Student: The target is the Ner winged helix-turn-helix DNA-binding domain-containing protein from Gammaproteobacteria.

Target sequence: MMQQDWQSADIIAALKKRGTLLTAVSRNAGLASSTLTNALNRRWPKGERLIAEALGIAPEQIWPSRYR

Starting antibody Fv: VH: QVQLVQSGAEVKKPGASVKVSCKASGYTSTYPIIHWVRQAPGQGLEWMGTILTGSGKANYAQKFQGRVSMTRDTSTSTVYMELSSLRYEDTAVYYCAREDRYVPPIPGGWHIKLEVYWGQGTLVTVSS VL: QSVLTQPASVSGSPGQSITISCTGTSSDDMIFDYVSWYQQHPGKAPKLMIYEVSKRQSGVSSRFSGSKSGNTASLTISGLQAEDEADYYCFSVLSDFQYVFGGGTKLTVL

The two are predicted to dock like this:
């Protein structure tokens, strides 16, 4: 069975369980605070890697549809 | 089974630096996260910093800002912690702790499982 | 002195249940669900018992459970056994990749 992409709310909740926020991850990477939101809405490999790294998992585990 | 092997005990003088290594062996996750934690004799655990091994980005406890540097070498699966301007109070056992996270294959949902592996510890003694 | 406050010691008899608390110094100290509990026996590295407040790591006895209410996380050990005698630390995040251990609790099994 094909895994579905995580919903944005699940990604945000998972980041909070890691003790961070999407805006903090963005700033930690040297980006504007809101920039990583773009990875929630469209394919952007760099942004996806930054979010995935903050969660400690691979980006294809968050967005299976983007990494076929 | 991931194993973390740290470099051996060190004796240093005040004002010197020490660099502790932590090498992973066995099967590892894609994006491990490494904490450095120390424990002075008879004292509790103290978080020093974390390195994200994917990007190499490190974040340090405020207490150690300016004195600590954490780096990694992905080709050898090794991370390093360097502490400079050593003081007597820096005498401690220094641990690396590796967080491996993964998503089990569960249809229709997500769950992140966490495994934490600890190195054996490295005693650093600061004395004159 | 830690931002996360634990009792210095707790004790119990074999078979009893005990609870170790971990309380933040302000309401923002534990705004995230990133609370872990580590067990440490003398001379050994710590071992992860509980993560994300209440999830047990693989191989950890179901006698260990975790919870959180308000600004306090709790580790509960039921059916206390001699091998549970150890130091216990909570571990959490304050903000933006800043982590902290509690001061530690020595558990004595009488």
């Amino acid at each position: 069975m094909m895994q579905q992409d995580w919903q944005s709310a699940d990604i945000i909740a998972a980041l909070k369980k890691r003790g961070t926020l999407l805006t903090a991850v963005s700033r930690n990477a040297g980006l504007a605070s809101s920039t990583l939101t773009n990875a929630l809405n469209r394919r952007w490999p760099k942004g996806e890697r930054l979010i995935a790294e903050a969660l400690g998992i691979a980006p294809e585990q968050i967005w299976p549809s983007r990494y076929r | 089974q991931v194993q973390l092997v740290q470099s051996g005990a060190e004796v240093k003088k005040p004002g010197a630096s020490v660099k502790v290594s932590c090498k992973a062996s066995g099967y590892t996750s894609t994006y491990p996260i490494i904490h450095w934690v120390r424990q002075a004799p008879g004292q509790g655990l103290e978080w020093m910093g974390t390195i994200l091994t994917g990007s190499g980005k490190a974040n340090y406890a405020q207490k150690f800002q300016g004195r600590v540097s954490m780096t990694r070498d992905t080709s050898t699966s090794t991370v390093y912690m360097e502490l400079s301007s050593l003081r007597y109070e820096d005498t401690a056992v220094y641990y690396c702790a590796r967080e491996d996270r993964y998503v089990p294959p569960i249809p229709g949902g997500w769950h992140i499982k966490l495994e934490v592996y600890w190195g054996q510890g490295t005693l650093v003694t600061v004395s004159s | 002195q830690s931002v996360l406050t634990q009792p210095a010691s707790v004790s119990g008899s074999p078979g009893q249940s005990i609870t170790i608390s971990c309380t933040g110094t302000s309401s923002d100290d534990m705004i995230f669900d990133y609370v872990s509990w580590y067990q440490q026996h003398p001379g050994k590295a710590p071992k992860l018992m509980i993560y994300e407040v209440s999830k047990r790591q693989s191989g950890v006895s179901s006698r260990f459970s975790g919870s959180k209410s308000g600004n306090t996380a709790s580790l509960t050990i039921s059916g206390l056994q001699a091998e549970d005698e150890a130091d216990y630390y909570c571990f959490s995040v304050l903000s933006d990749f800043q982590y902290v251990f509690g001061g530690g609790t020595k558990l004595t099994v009488l």

Tutor: All structures and effects here come from computational predictions, assessed at the binding interface, and none is measured.

Student: Numbering each chain sequentially, with H: for heavy, L: for light and no prefix for the target, what do L:p.Phe32Ala and L:p.Phe97Val do together?

Tutor: This mutant comes out behind the starting design in the prediction. L:Phe32, in CDR-L1, lies against Lys16 and the Gly19–Leu21 loop, while alanine keeps no steady contact. In CDR-L3, L:Phe97 rests on Val25 and Asn28, whereas valine only grazes Gly19 and Thr20. The smaller side chains probably cover too little surface, though their effects cannot be separated.

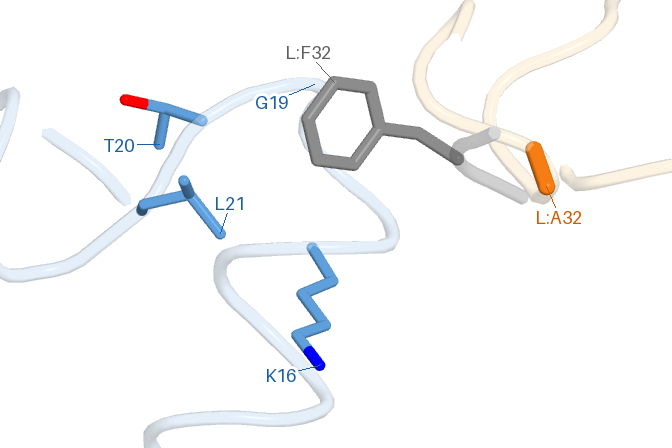
L:p.Phe32Ala is shown with Lys16, Gly19, Thr20 and Leu21, with the old side chain gray, the new one orange and target residues blue. Dashes in these pictures mark polar contacts in a single prediction; the text counts only contacts that most of the models share.

Student: What about L:p.Asp33Glu, also in CDR-L1?

Tutor: Predicted affinity is lower. Aspartate brushes Lys16 and Lys17, but glutamate makes no lasting contact. Elsewhere, L:Phe32 leaves Gly19 and the salt bridge from L:Asp96 to Arg27 disappears. The charge is unchanged, so the extra length may unsettle the loop. The starting design remains the running best.

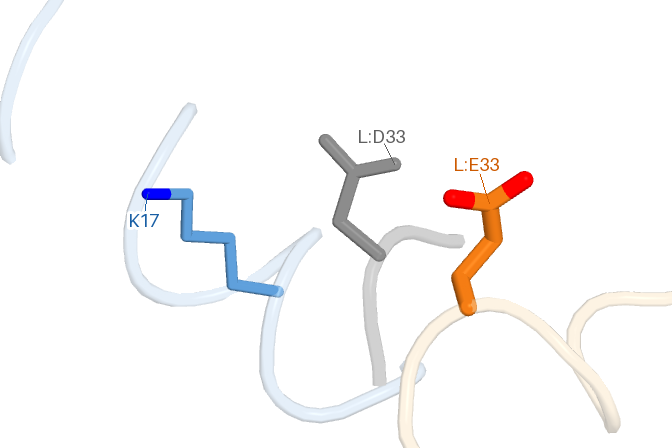
L:p.Asp33Glu is shown with the target's Lys17.

Student: And H:p.Tyr102Phe with H:p.Ile106Pro, in CDR-H3?

Tutor: The pair is predicted to be beneficial and joins the running best. H:Tyr102 skims Ile57 and Gln61, and phenylalanine skims only Ile57. H:Ile106 just reaches Gln3, while proline has no steady partner. These contacts don't explain the gain. Proline may stiffen the loop, but neither change can be credited alone.

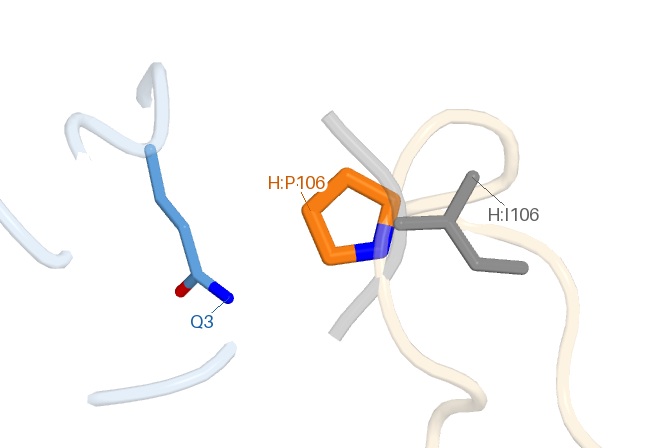
H:p.Ile106Pro is shown with the target's Gln3.

Student: How does H:p.Tyr31Asn fare in CDR-H1?

Tutor: It comes out far behind in the prediction. The tyrosine spreads across Glu53, Gly56 and Pro59. Asparagine instead hydrogen-bonds to the backbone of Ile57, which apparently cannot make up for the broad surface of the ring.

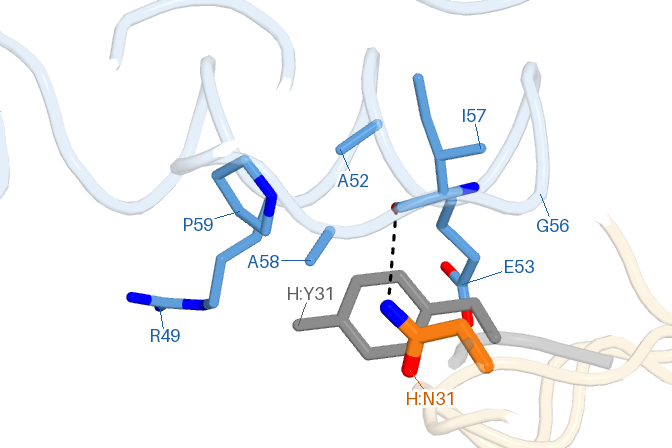
H:p.Tyr31Asn is shown with Arg49, Ala52, Glu53 and Gly56 through Pro59.

Student: What happens with L:p.Asp96Asn in CDR-L3?

Tutor: Predicted affinity is much lower. L:Asp96 sits against Ala24 and forms a salt bridge with Arg27, which neutral asparagine cannot do. That may matter in this design, but the mutant's placement on the target is too uncertain to read new contacts from it.

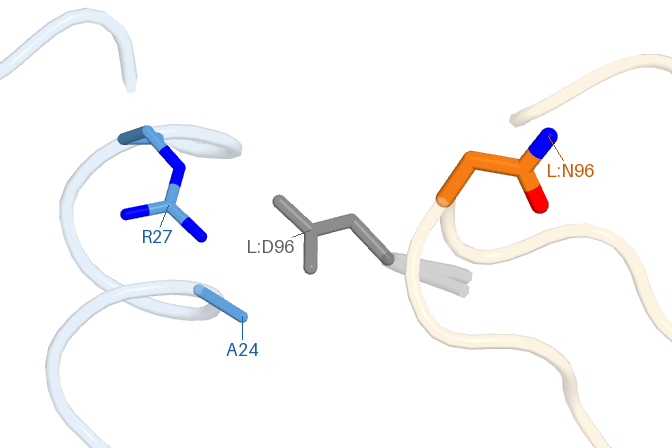
L:p.Asp96Asn, overlaid on the earlier design's pose, is shown with Ala24 and Arg27.

Student: What does H:p.Trp110Pro do in CDR-H3?

Tutor: It comes out ahead in the prediction and is carried forward. Proline touches Trp6 and Asp10, as tryptophan does, despite being much smaller. Elsewhere, H:Ile33 gains contact with Arg18 and H:Tyr31 leaves Pro59. Proline's restricted backbone may hold the loop in a shape that seats the antibody better.

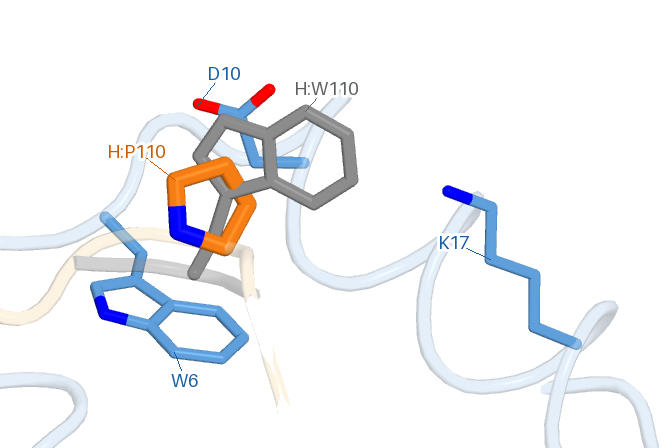
H:p.Trp110Pro is shown with Trp6, Asp10 and Lys17.

Student: Suppose H:p.Tyr31Asn is combined with H:p.Pro110Lys?

Tutor: The combination is predicted to be strongly deleterious, and no reliable binding arrangement emerges. It removes the ring lying on Ala52, Glu53 and Gly56, along with the proline against Trp6 and Asp10. H:Asn31 already fares poorly alone in the prediction, so the lysine's contribution is unknown.

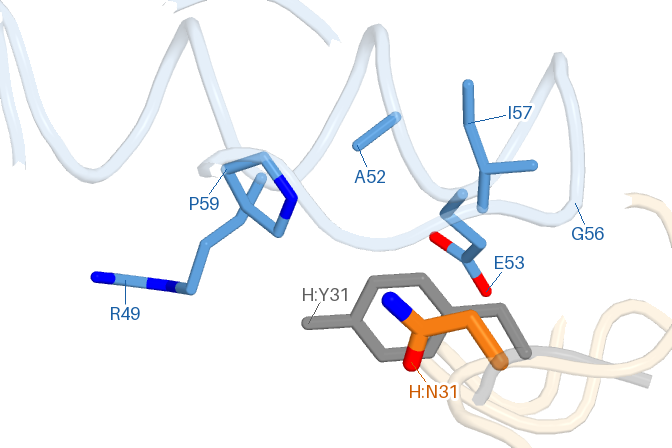
H:p.Tyr31Asn is shown with Arg49, Ala52, Glu53, Gly56, Ile57 and Pro59.

Student: And L:p.Asp96Asn on the current running best?

Tutor: Here predicted affinity is higher, and the change is kept. The salt bridge to Arg27 goes and asparagine finds no steady partner, while L:Phe32 gains contact with Lys16. This mutant differs from the earlier L:Asn96 mutant only by H:Pro110, so that heavy-chain change may make the bridge dispensable. The contacts don't fully explain the reversal.

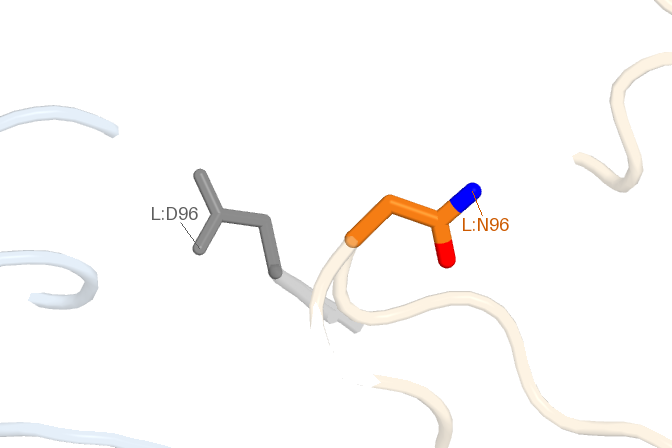
L:p.Asp96Asn is shown with the old binder overlaid on the new pose and no target residue near enough to draw.

Student: What about removing a hydroxyl in CDR-L1 with L:p.Tyr34Phe?

Tutor: That is predicted to be neutral, so the running best keeps tyrosine. Both rings lie against Lys17 and Arg18, and phenylalanine also reaches Gly19. The ring seems to do the work, with little help from the hydroxyl.

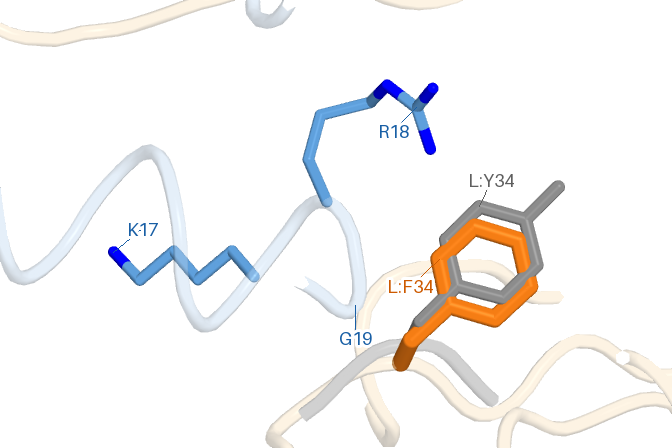
L:p.Tyr34Phe is shown with Lys17, Arg18 and Gly19.

Student: How about L:p.Ile31Asp in the same loop?

Tutor: Predicted affinity drops sharply. Either residue only grazes Lys16, so direct contact explains little. Other contacts rearrange: H:Ile33 leaves Arg18, L:Phe97 shifts from Thr20 to Asn28, and H:Lys57 loses its hydrogen bond to the Asn28 backbone. The hydrophobic isoleucine may support the loop in a way that a charged residue cannot.

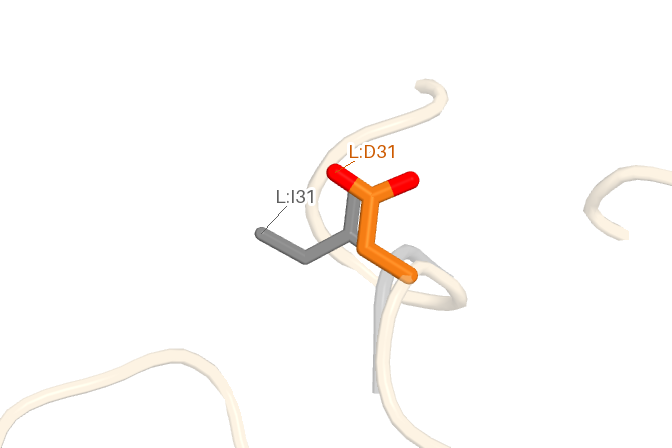
L:p.Ile31Asp is shown with no target residue near enough to draw.

Student: What does H:p.Ser55Leu do in CDR-H2?

Tutor: The prediction puts it far behind the running best. H:Ser55 hydrogen-bonds to Glu53 through both backbone and side chain. Leucine rests against Leu50 and Glu53 but loses that bonding. Added hydrophobic contact seems a poor trade for a close polar fit to the glutamate.

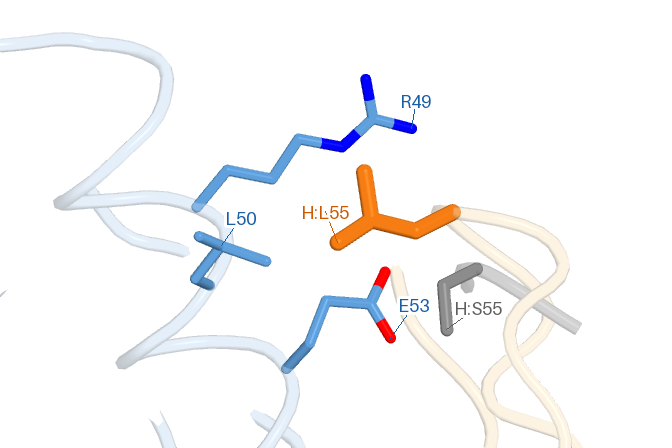
H:p.Ser55Leu is shown with Arg49, Leu50 and Glu53.

Student: And H:p.Pro104Tyr in CDR-H3?

Tutor: It is predicted to be strongly deleterious. Neither residue touches the target steadily, yet the backbone hydrogen bond between L:Asp33 and Lys16 is lost. The effect looks indirect, perhaps because proline maintains a loop shape that the rest of the interface depends on.

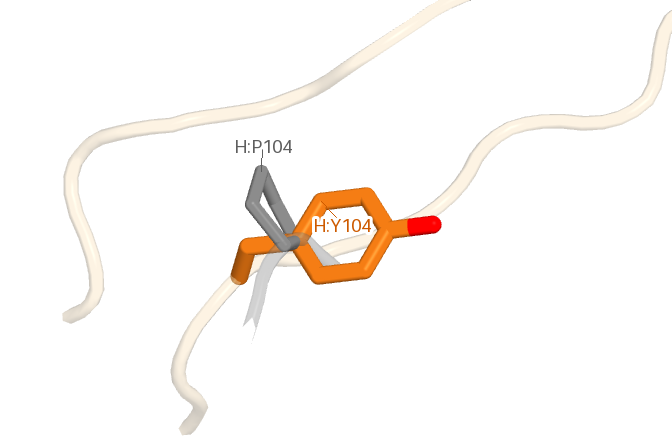
H:p.Pro104Tyr is shown with the old binder overlaid on the new pose and no target residue near enough to draw.

Student: What about L:p.Val93Ile in CDR-L3?

Tutor: This mutant falls far behind in the prediction. Both side chains meet Gly19, but with isoleucine L:Asp33 loses its hold on Lys16 and Lys17, and L:Phe97 leaves Leu21. Glycine allows a very close approach, so even one extra carbon may push neighboring residues away.

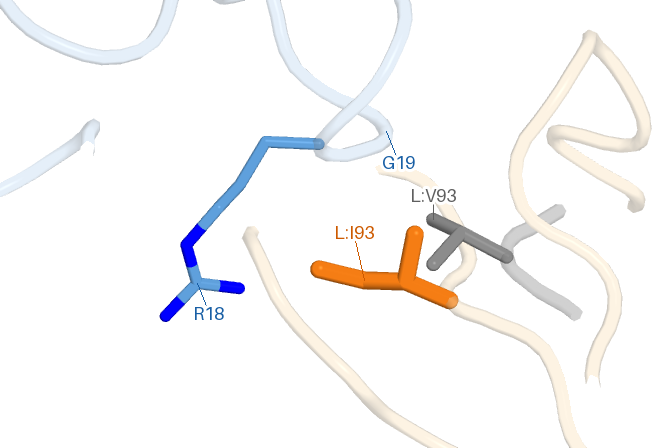
L:p.Val93Ile is shown with Arg18 and Gly19.

Student: How does H:p.Ser55His fare in CDR-H2?

Tutor: Predicted affinity is far lower. Histidine lies against Glu53 and still hydrogen-bonds to it, but serine's backbone bond is gone, as is the one between L:Asp33 and Lys16. Taken with leucine, this suggests that the position needs a small residue that lets the backbone approach Glu53.

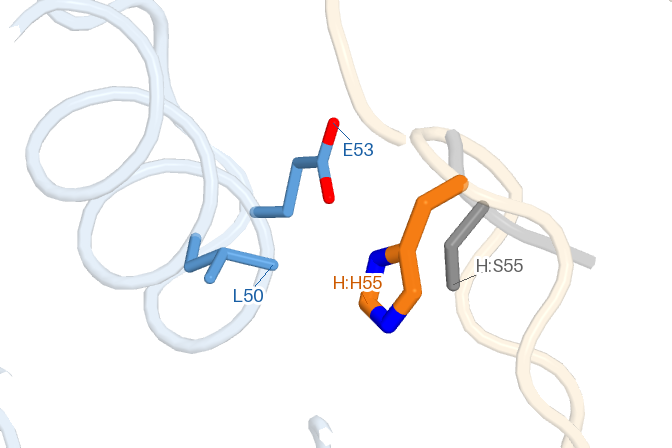
H:p.Ser55His is shown with Leu50 and Glu53.

Student: And L:p.Tyr99Arg in CDR-L3?

Tutor: It is predicted to be strongly deleterious. Tyrosine hydrogen-bonds to Arg18, while arginine bonds to that residue's backbone instead. H:Ile33 loses contact with Arg18, L:Phe32 leaves Thr20, and the L:Asp33 bond to Lys16 breaks. With H:Arg101 already near Arg18, another positive charge is probably unwelcome.

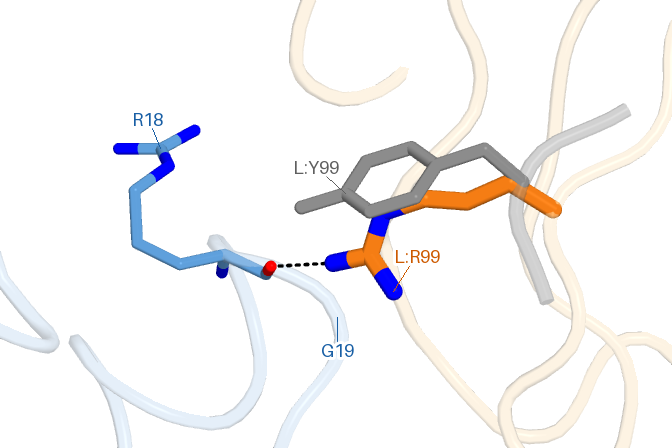
L:p.Tyr99Arg is shown with Arg18 and Gly19.

Student: Which design is best overall?

Tutor: The one carrying H:p.Tyr102Phe, H:p.Ile106Pro, H:p.Trp110Pro and L:p.Asp96Asn. Its predicted affinity is far higher than the starting design's, and its interface is modelled with confidence.

Final sequence: VH: QVQLVQSGAEVKKPGASVKVSCKASGYTSTYPIIHWVRQAPGQGLEWMGTILTGSGKANYAQKFQGRVSMTRDTSTSTVYMELSSLRYEDTAVYYCAREDRFVPPPPGGPHIKLEVYWGQGTLVTVSS VL: QSVLTQPASVSGSPGQSITISCTGTSSDDMIFDYVSWYQQHPGKAPKLMIYEVSKRQSGVSSRFSGSKSGNTASLTISGLQAEDEADYYCFSVLSNFQYVFGGGTKLTVL

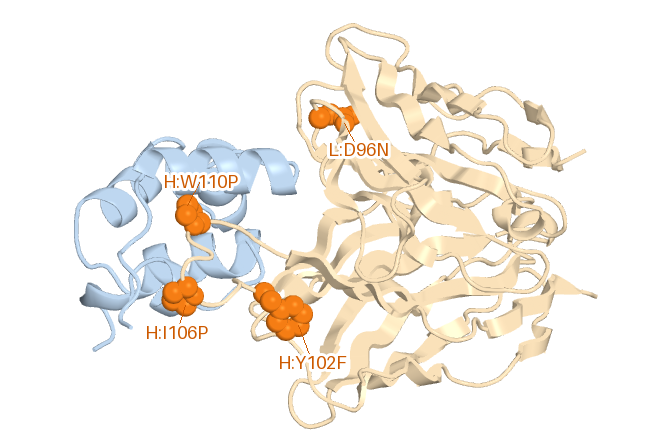
The final complex is shown with the target pale blue, the binder pale orange and the side chains that differ from the start as orange spheres.

Student: What does this target want from a binder?

Tutor: Around the helix end and loop from Lys16 to Leu21, the predictions favor aromatic coverage: L:Phe32, L:Phe97, and tyrosine or phenylalanine at L:34. They also favor compact L:Val93 against Gly19, L:Asp33 with its backbone bonded to Lys16, and uncharged L:Tyr99 bonded to Arg18.

Along Ala52 to Ile57, they favor the broad ring of H:Tyr31, with small, polar H:Ser55 holding Glu53. Trp6 is met by nonpolar H:Val103, H:Ile112 and H:Pro110, though only the last of those positions is varied here. Residues with little direct contact, such as H:Pro104 and L:Ile31, appear worth keeping for loop shape. Neutral asparagine at L:96 is favored only once H:Pro110 is present.

The predictions argue against shrinking the rings at H:31 or at L:32 and L:97 together, adding bulk at H:55, L:33 or L:93, and introducing charge at L:31 or L:99.